The starting design is a 94-residue helical minibinder that lies against Avd, a diversity-generating retroelement protein from Cyanophyceae. Every structure and binding outcome here is predicted by a model, and none is measured.

Target sequence: MTSEIKRFGLGERIITGLYDLLEGLVVARYQRDKRTRLQQLNGKLDVLRYQTRLLLDFDLISHKRYQYAGQLINAIGIDLGGWIKQQRKTSLIRRQETDTLM

Starting binder sequence: DKIKKLKEYIEITLEYLEKILKAVNKGDDDDDLNEIVEELEKEFKKRSKDEAADKLIEIIKALVKLKPKTLKKAIIKFLILLLEIIKEIIEDAD

Computed backbone of the complex, before any changes:
């Protein structure tokens, strides 16, 4: 009975975490300082990875589903990391141009 | 029953997420994706108002606006998987 309450609560936490991730991704599209936001979202993705492992540890998902979830989380992380690197690259180009004029 | 209604919203959302995923794979544009989301929103409005249903709609609206196709697809698939898992947890808890 107590473990059933913990299982339901874990599912709710993962949904809330996904919502926060998506909300942050949408907001980041419209912000000038995207880098800090994207790094925070990458941390949220690591929490989702940990919580997905807890689903496996609680026998709520199969090993096959856990592997699939991990593949999806990794794919999201690769795209998010690429977006972070693009923001860093754009900022460095602007600094180099400014430094030349100074 | 609140739990039975939540399960119904999840089942409807899964149906429409599969439609959205197919449309993304075909290369459909944002207007086509928004039409699918509007249909989902109509299905939810046929039922009583629910805070969880409103959150699911907001998630899906944000999701279809994502520009990188690979990111959009990965998040859609993860949401599908997560909703399937939550549906099963609801069924097992009852």
């Amino acid at each position: 009975m107590t473990s059933e309450i913990k299982r339901f609560g874990l599912g709710e936490r993962i949904i809330t975490g996904l919502y926060d991730l998506l909300e942050g991704l949408v907001v980041a599209r419209y912000q000038r300082d995207k880098r800090t936001r994207l790094q925070q979202l990458n941390g949220k993705l690591d929490v989702l990875r940990y919580q997905t492992r807890l689903l496996l540890d609680f026998d709520l998902i199969s090993h096959k589903r856990y592997q699939y979830a991990g593949q999806l989380i990794n794919a999201i992380g690769i795209d998010l990391g690429g977006w972070i690197k693009q923001q860093r690259k754009t900022s460095l180009i602007r600094r180099q141009e400014t430094d030349t004029l100074m | 029953d609140k739990i039975k209604k939540l399960k119904e919203y999840i089942e409807i959302t899964l149906e429409y997420l599969e439609k959205i995923l197919k449309a993304v794979n075909k290369g459909d544009d944002d207007d086509d994706l928004n039409e699918i989301v509007e249909e989902l929103e109509k299905e939810f409005k046929k039922r009583s108002k629910d805070e969880a249903a409103d959150k699911l709609i907001e998630i899906i609206k944000a999701l279809v606006k994502l520009k990188p196709k690979t990111l959009k697809k990965a998040i859609i698939k993860f949401l599908i998987l997560l909703l399937e898992i939550i549906k099963e947890i609801i069924e097992d808890a009852d």

The binder's fourth helix supplies most of the interface. Its L71, I75, F78, L82, I86 and I89 follow a hydrophobic stretch of the target's helices, from I76 and L22 past L18 and I15 to F8. Along the edge, binder E84 and E88 form salt bridges with target R65, and binder T70 hydrogen-bonds to target D79. The third helix and the loop after it reach target Y19, L22, L25 and R29.

What happens if the binder takes L to F at position 81? Predicted binding stays about the same. Leucine rests against target R65 and A69, and the ring extends that reach to target L55 and I61. The extra contact brings no clear benefit, so the starting design remains the running best.

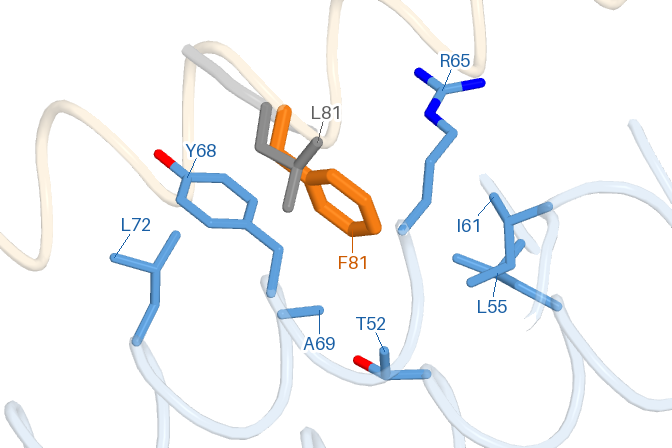
L to F at position 81, with the old side chain gray, the new one orange, and target residues including L55, I61, R65 and A69 blue. Here and below, any dashes link polar atoms that lie close in one sampled model; the description keeps to bonds found in a majority of the models.

How does L to K at position 82 fare? It gives a predicted loss and is dropped. Leucine touches target I14 and I15, whereas lysine keeps only I14. The likely cost is placing a charged group among hydrophobic side chains, where it must give up water.

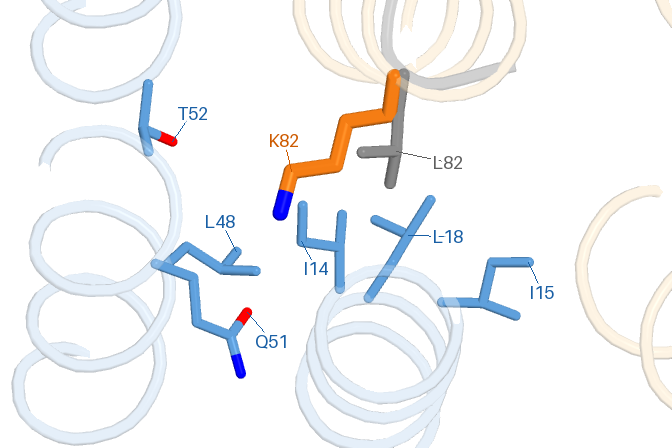
L to K at position 82, near target I14, I15, L18 and T52.

Does K to N at position 26 matter? The prediction is essentially unchanged, and the swap is not kept. This position is in the binder's first helix, and neither side chain makes lasting contact with the target.

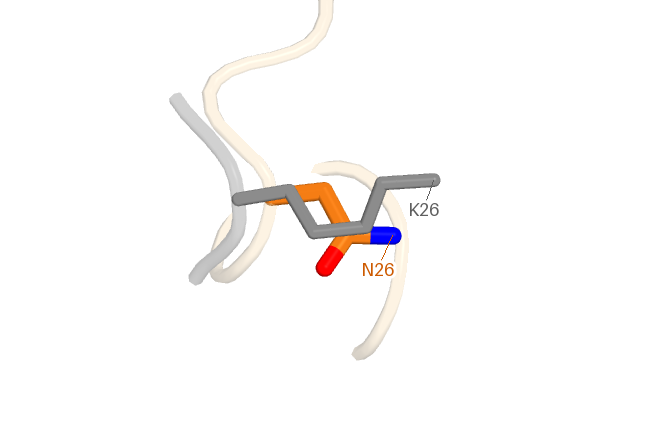
K to N at position 26, with no target residue close enough to draw.

What about L to F at position 71, L to K at position 82 and I to V at position 85 together? The predicted loss is large, and the mutant is discarded. F71 holds on to target D79 but loses I76, while V85 touches target L55 as well as I61. K82 now hydrogen-bonds to target T52, yet still lies against hydrophobic I14 and L18. Lysine is unfavorable on its own, so it probably contributes, but the shares of the other swaps cannot be separated.

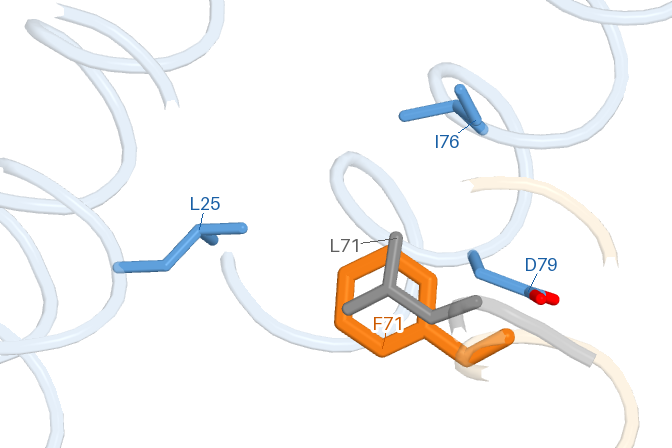
L to F at position 71, beside target L25, I76 and D79.

What follows from K to L at position 55? A predicted gain makes this mutant the running best. In the binder's third helix, lysine only grazes target Y19, but leucine settles against both Y19 and I15. Binder A62, L63 and L66 also gain contact with target L22. A nonpolar side chain here probably helps this helix cover the target's hydrophobic surface.

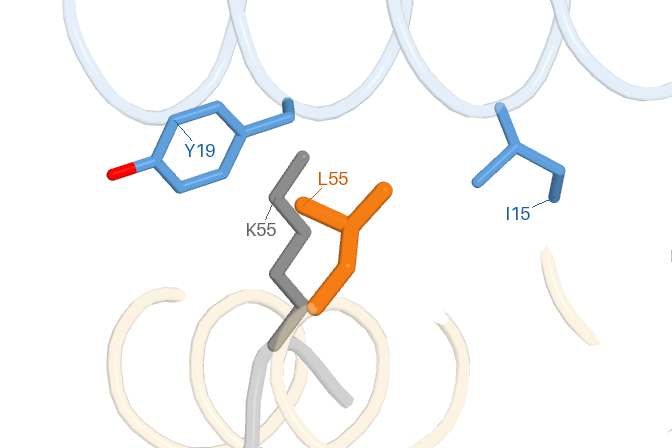
K to L at position 55, with target I15 and Y19.

How does that design respond to F to V at position 78, L to R at position 79 and E to A at position 88? It suffers a large predicted loss, so none of these swaps stays. The mutant cannot be placed reliably on the target, leaving its contacts unknown. Previously, F78 meets target L18, L72 and I73, L79 meets target L18, and E88 pairs with target R65. Shrinking a central ring, adding charge beside a leucine and removing a salt bridge could each do harm.

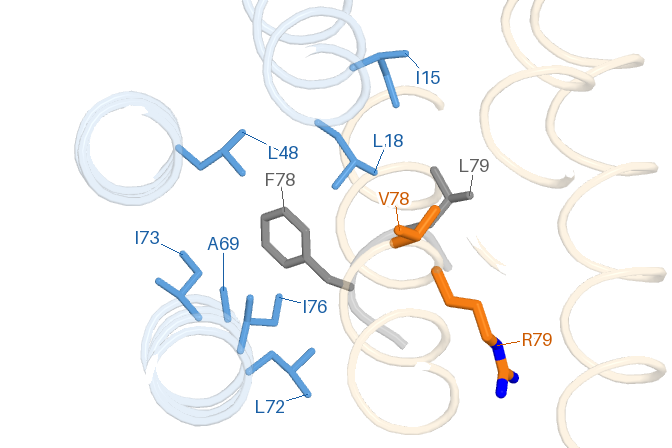
F to V at position 78 and L to R at position 79, laid onto the earlier design's pose near target L18, L72 and I73.

What comes of L to M at position 71, F to Y at position 78 and I to M at position 86? Together they yield a predicted gain, and all three enter the running best. M71 trades target I76 for L25 while keeping its backbone hydrogen bond to D79. Y78 leaves target L18 and L72, retains I73, reaches I14, L48 and A69, and hydrogen-bonds to T52. M86 adds target F8 and E12 to G11 and I15. Tyrosine seems well suited to a hydrophobic pocket containing a threonine hydroxyl, though no single swap can claim the gain.

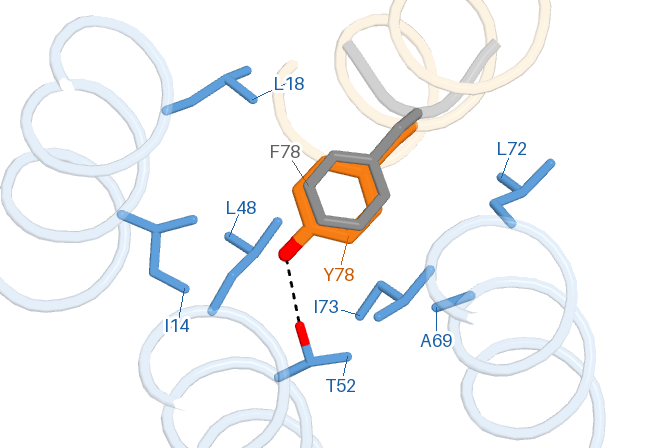
F to Y at position 78, among target I14, L48, T52, A69 and I73.

Where do L to I at position 63 and M to A at position 86 lead? They lead to a predicted loss and are set aside. Either residue at 63 touches target L22, but alanine gives up methionine's hold on target F8, G11, E12 and I15. Nearby, binder L82 loses target I15 and binder I89 loses target F8. The shortened side chain at 86 is the likelier cause, although it is not tested alone.

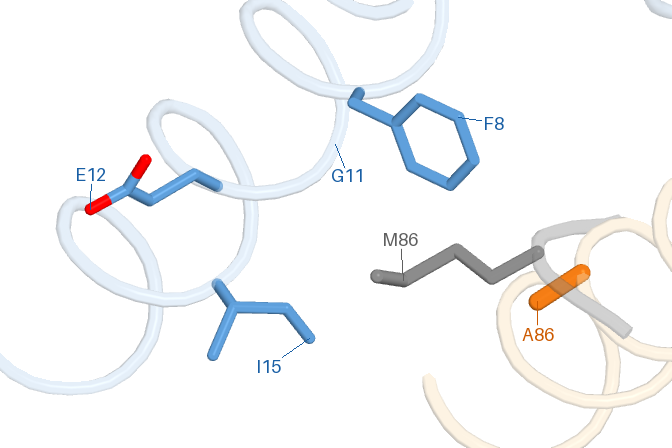
M to A at position 86, facing target F8, G11, E12 and I15.

What is the effect of A to L at position 62 with I to F at position 75? The pair brings a predicted gain and joins the running best. Alanine merely brushes target L22 and V26, while leucine engages both, plus Y19 and E23. F75 keeps isoleucine's partners, target L22 and I76, and adds L18, L21 and L25. Both larger side chains plausibly fill spare room over nonpolar surface, and either or both may be responsible.

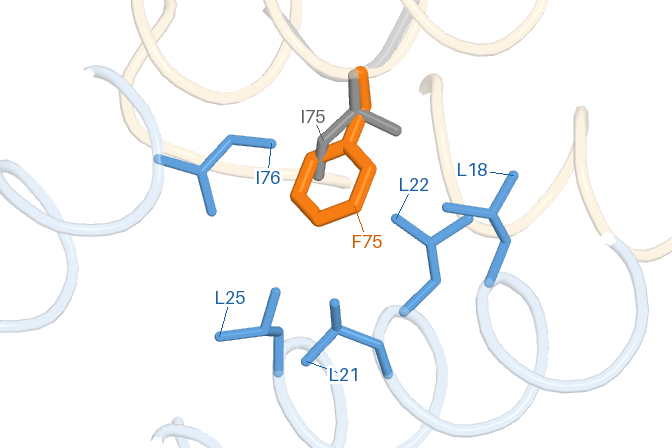
I to F at position 75, among target L18, L21, L22, L25 and I76.

Does L to A at position 6 make a difference? Predicted binding holds level, and leucine stays. Alanine almost loses touch with target F8, but binder I10 picks up contact with that ring, which may compensate.

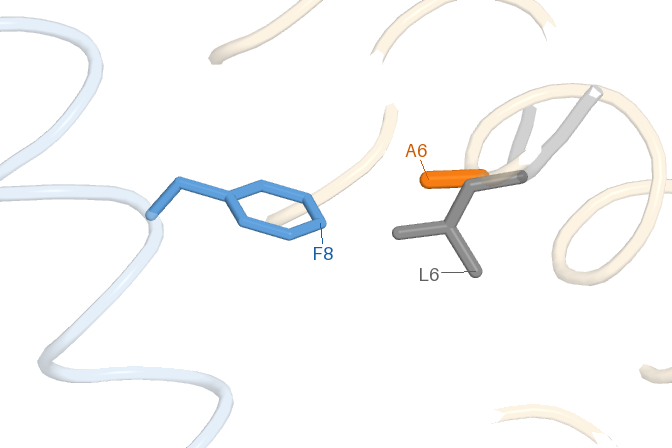
L to A at position 6, next to target F8.

How about I to T at position 59 with L to I at position 66? There is no clear predicted gain or loss, so the running best stands. T59 retains target Y19 but lets go of I15, and I66 meets target L22 and L25 just as leucine does. These flanking positions appear to tolerate modest changes.

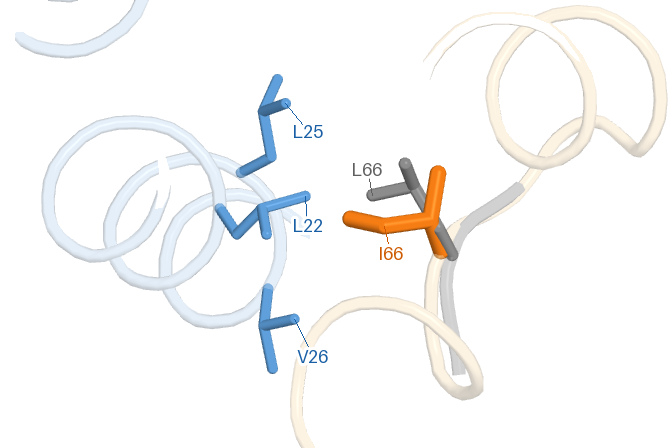
L to I at position 66, near target L22, L25 and V26.

What do Y to H at position 78 and I to L at position 85 do? They cause a large predicted loss and are not carried forward. H78 lies outside tyrosine's pocket, touching target A75 and I76 and hydrogen-bonding to D79 instead of T52. Position 85 moves from target I61 to R65, Y68 and A69. Such different partners suggest that the binder has shifted along the target, and binder L55 and I59 both lose target I15.

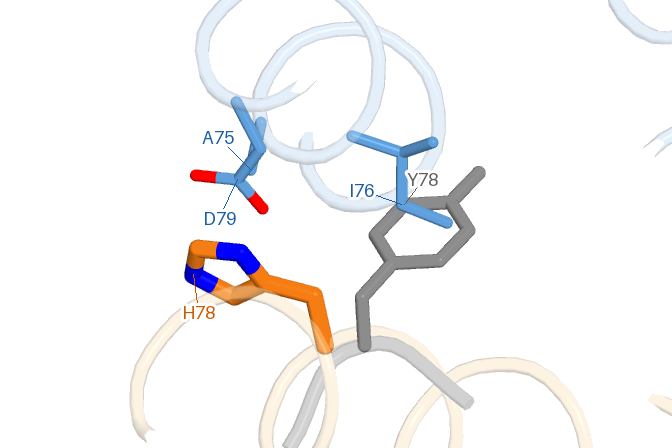
Y to H at position 78, with the old binder laid onto the new pose beside target A75, I76 and D79.

And Y to H at position 78 by itself? Again the predicted loss is large, and tyrosine stays. Histidine remains in the pocket against target L18, L48 and I73, but lacks the contacts with I14 and A69 and the hydrogen bond to T52. Its smaller, more polar ring probably fills the site poorly. This swap is therefore costly even without a change at 85.

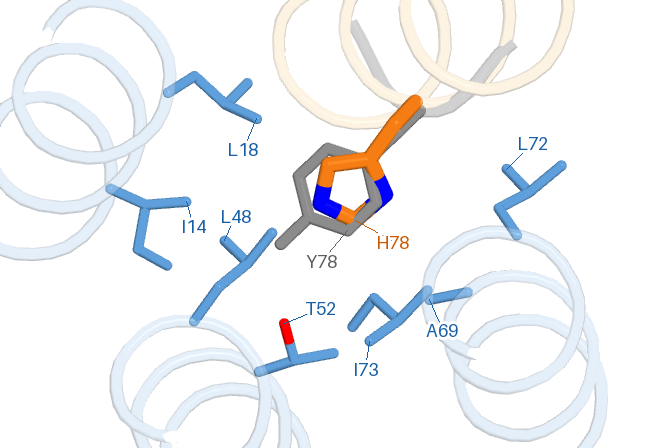
Y to H at position 78, among target I14, L18, L48, T52, A69 and I73.

What results from M to H at position 71, A to I at position 74 and F to E at position 75? A large predicted loss rules the mutant out, and no dependable bound arrangement emerges. In the running best, these positions together cover target L18, L21, L22, L25, L72, I76 and L80. Putting a carboxylate into so oily a patch is a reasonable suspect, but histidine's polarity or isoleucine's bulk could also matter.

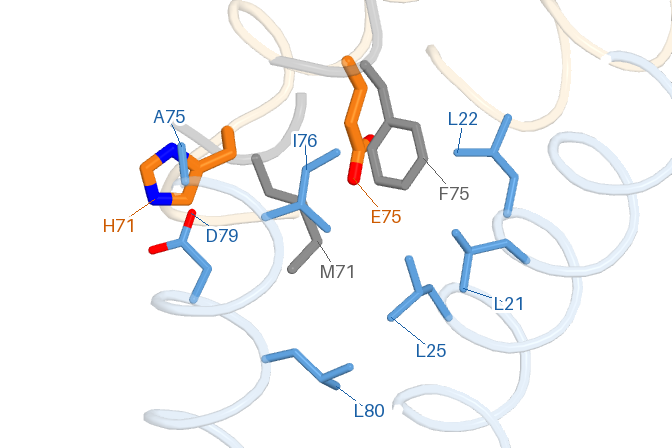
F to E at position 75 and M to H at position 71, laid onto the earlier design's pose near target L22, L25, I76 and D79.

How does L to W at position 62 fare alongside L to V at position 79? The prediction comes out about even, and neither is kept. Tryptophan preserves leucine's contacts with target Y19, L22, E23 and V26 and adds a hydrogen bond to Y19. V79 rests on target L18, which leucine only skims. An added hydrogen bond need not improve a design, perhaps because its partners can already bond to water.

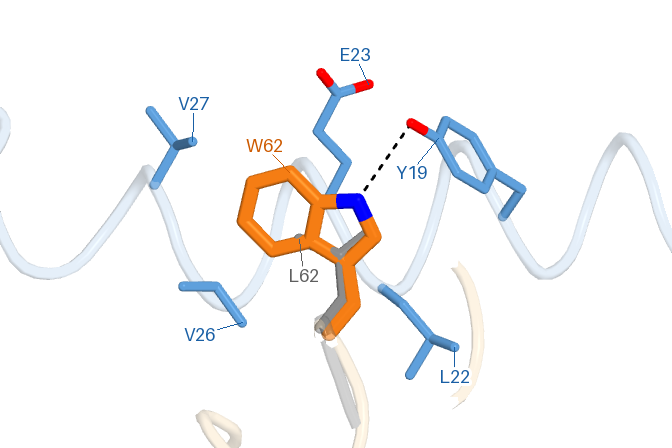
L to W at position 62, beside target Y19, L22, E23 and V26.

What does D to N at position 50 change? Predicted binding is much as before, as is expected for a binder loop position where neither residue steadily meets the target. The running best keeps aspartate.

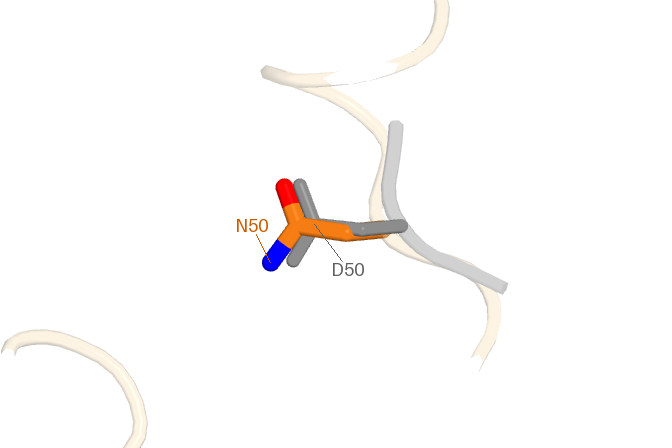
D to N at position 50, with no target residue near enough to show.

How is L to V at position 66 received? It makes no appreciable predicted difference and is left behind. Leucine leans on target L22 and L25, while the shorter valine scarcely reaches L22. This loop contact seems to contribute little.

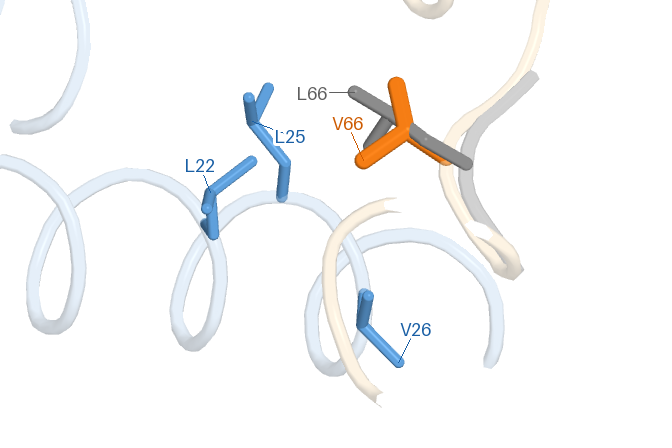
L to V at position 66, with target L22, L25 and V26.

What happens with L to H at position 62, L to F at position 63 and E to D at position 88? The result is a large predicted loss, leaving the running best in place. H62 keeps target Y19 and L22 but loses E23 and V26. F63 makes fuller contact with target L22, and the shorter D88 no longer forms the salt bridge to target R65. Poorer coverage and the broken ion pair are both plausible causes, but neither is isolated.

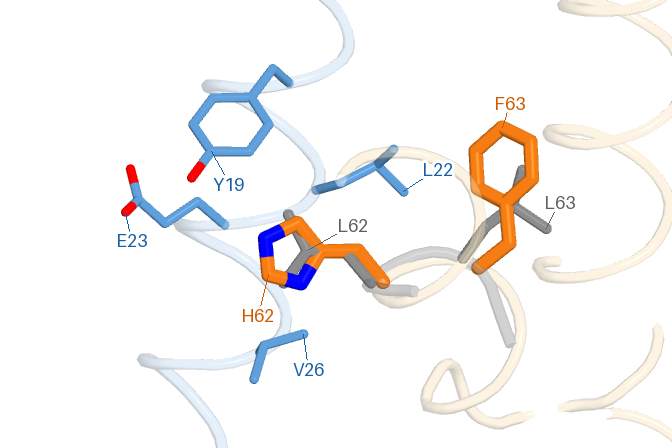
L to H at position 62 and L to F at position 63, near target Y19, L22, E23 and V26.

The best design overall carries L55, L62, M71, F75, Y78 and M86 in place of the starting residues. It shows a large predicted gain over the start, and its interface is modelled with confidence.

Final binder sequence: DKIKKLKEYIEITLEYLEKILKAVNKGDDDDDLNEIVEELEKEFKKRSKDEAADLLIEIIKLLVKLKPKTMKKAFIKYLILLLEIMKEIIEDAD

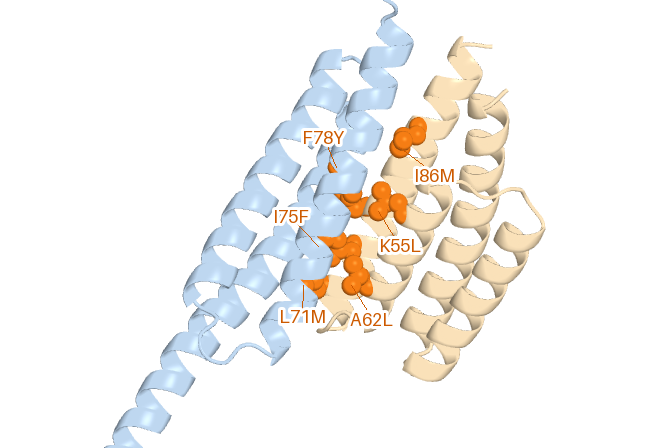
The whole final complex, with the target pale blue, the binder pale orange and the side chains that differ from the start as orange spheres.

For this target, the predictions favor broad hydrophobic coverage from two binder helices. At the center of the fourth helix, they favor tyrosine at 78, filling the pocket around target I14, L48 and I73 while hydrogen-bonding to T52, and leucine at 82 against target I14 and I15. Sizeable nonpolar residues extend that strip, with M71 and F75 near target L25 and I76 and M86 near target F8, although their support comes from combined swaps. On the third helix, leucine at 55 brings a predicted gain by itself, covering target I15 and Y19, and a large hydrophobic residue at 62 appears to suit target L22 and V26. The best design also retains its polar edge, with binder E84 and E88 paired to target R65 and binder T70 bonded to target D79.

The predictions argue against lysine at 82 and histidine at 78. Less directly, they discourage charge at 75 or 79, small residues at 78 or 86, and histidine at 62 or 71, and both mutants that replace E88 fare badly. The swaps tried at binder positions 6, 26, 50, 59, 66 and 81 change little, so the priority is to keep the central nonpolar surface well filled and leave the charges at its rim.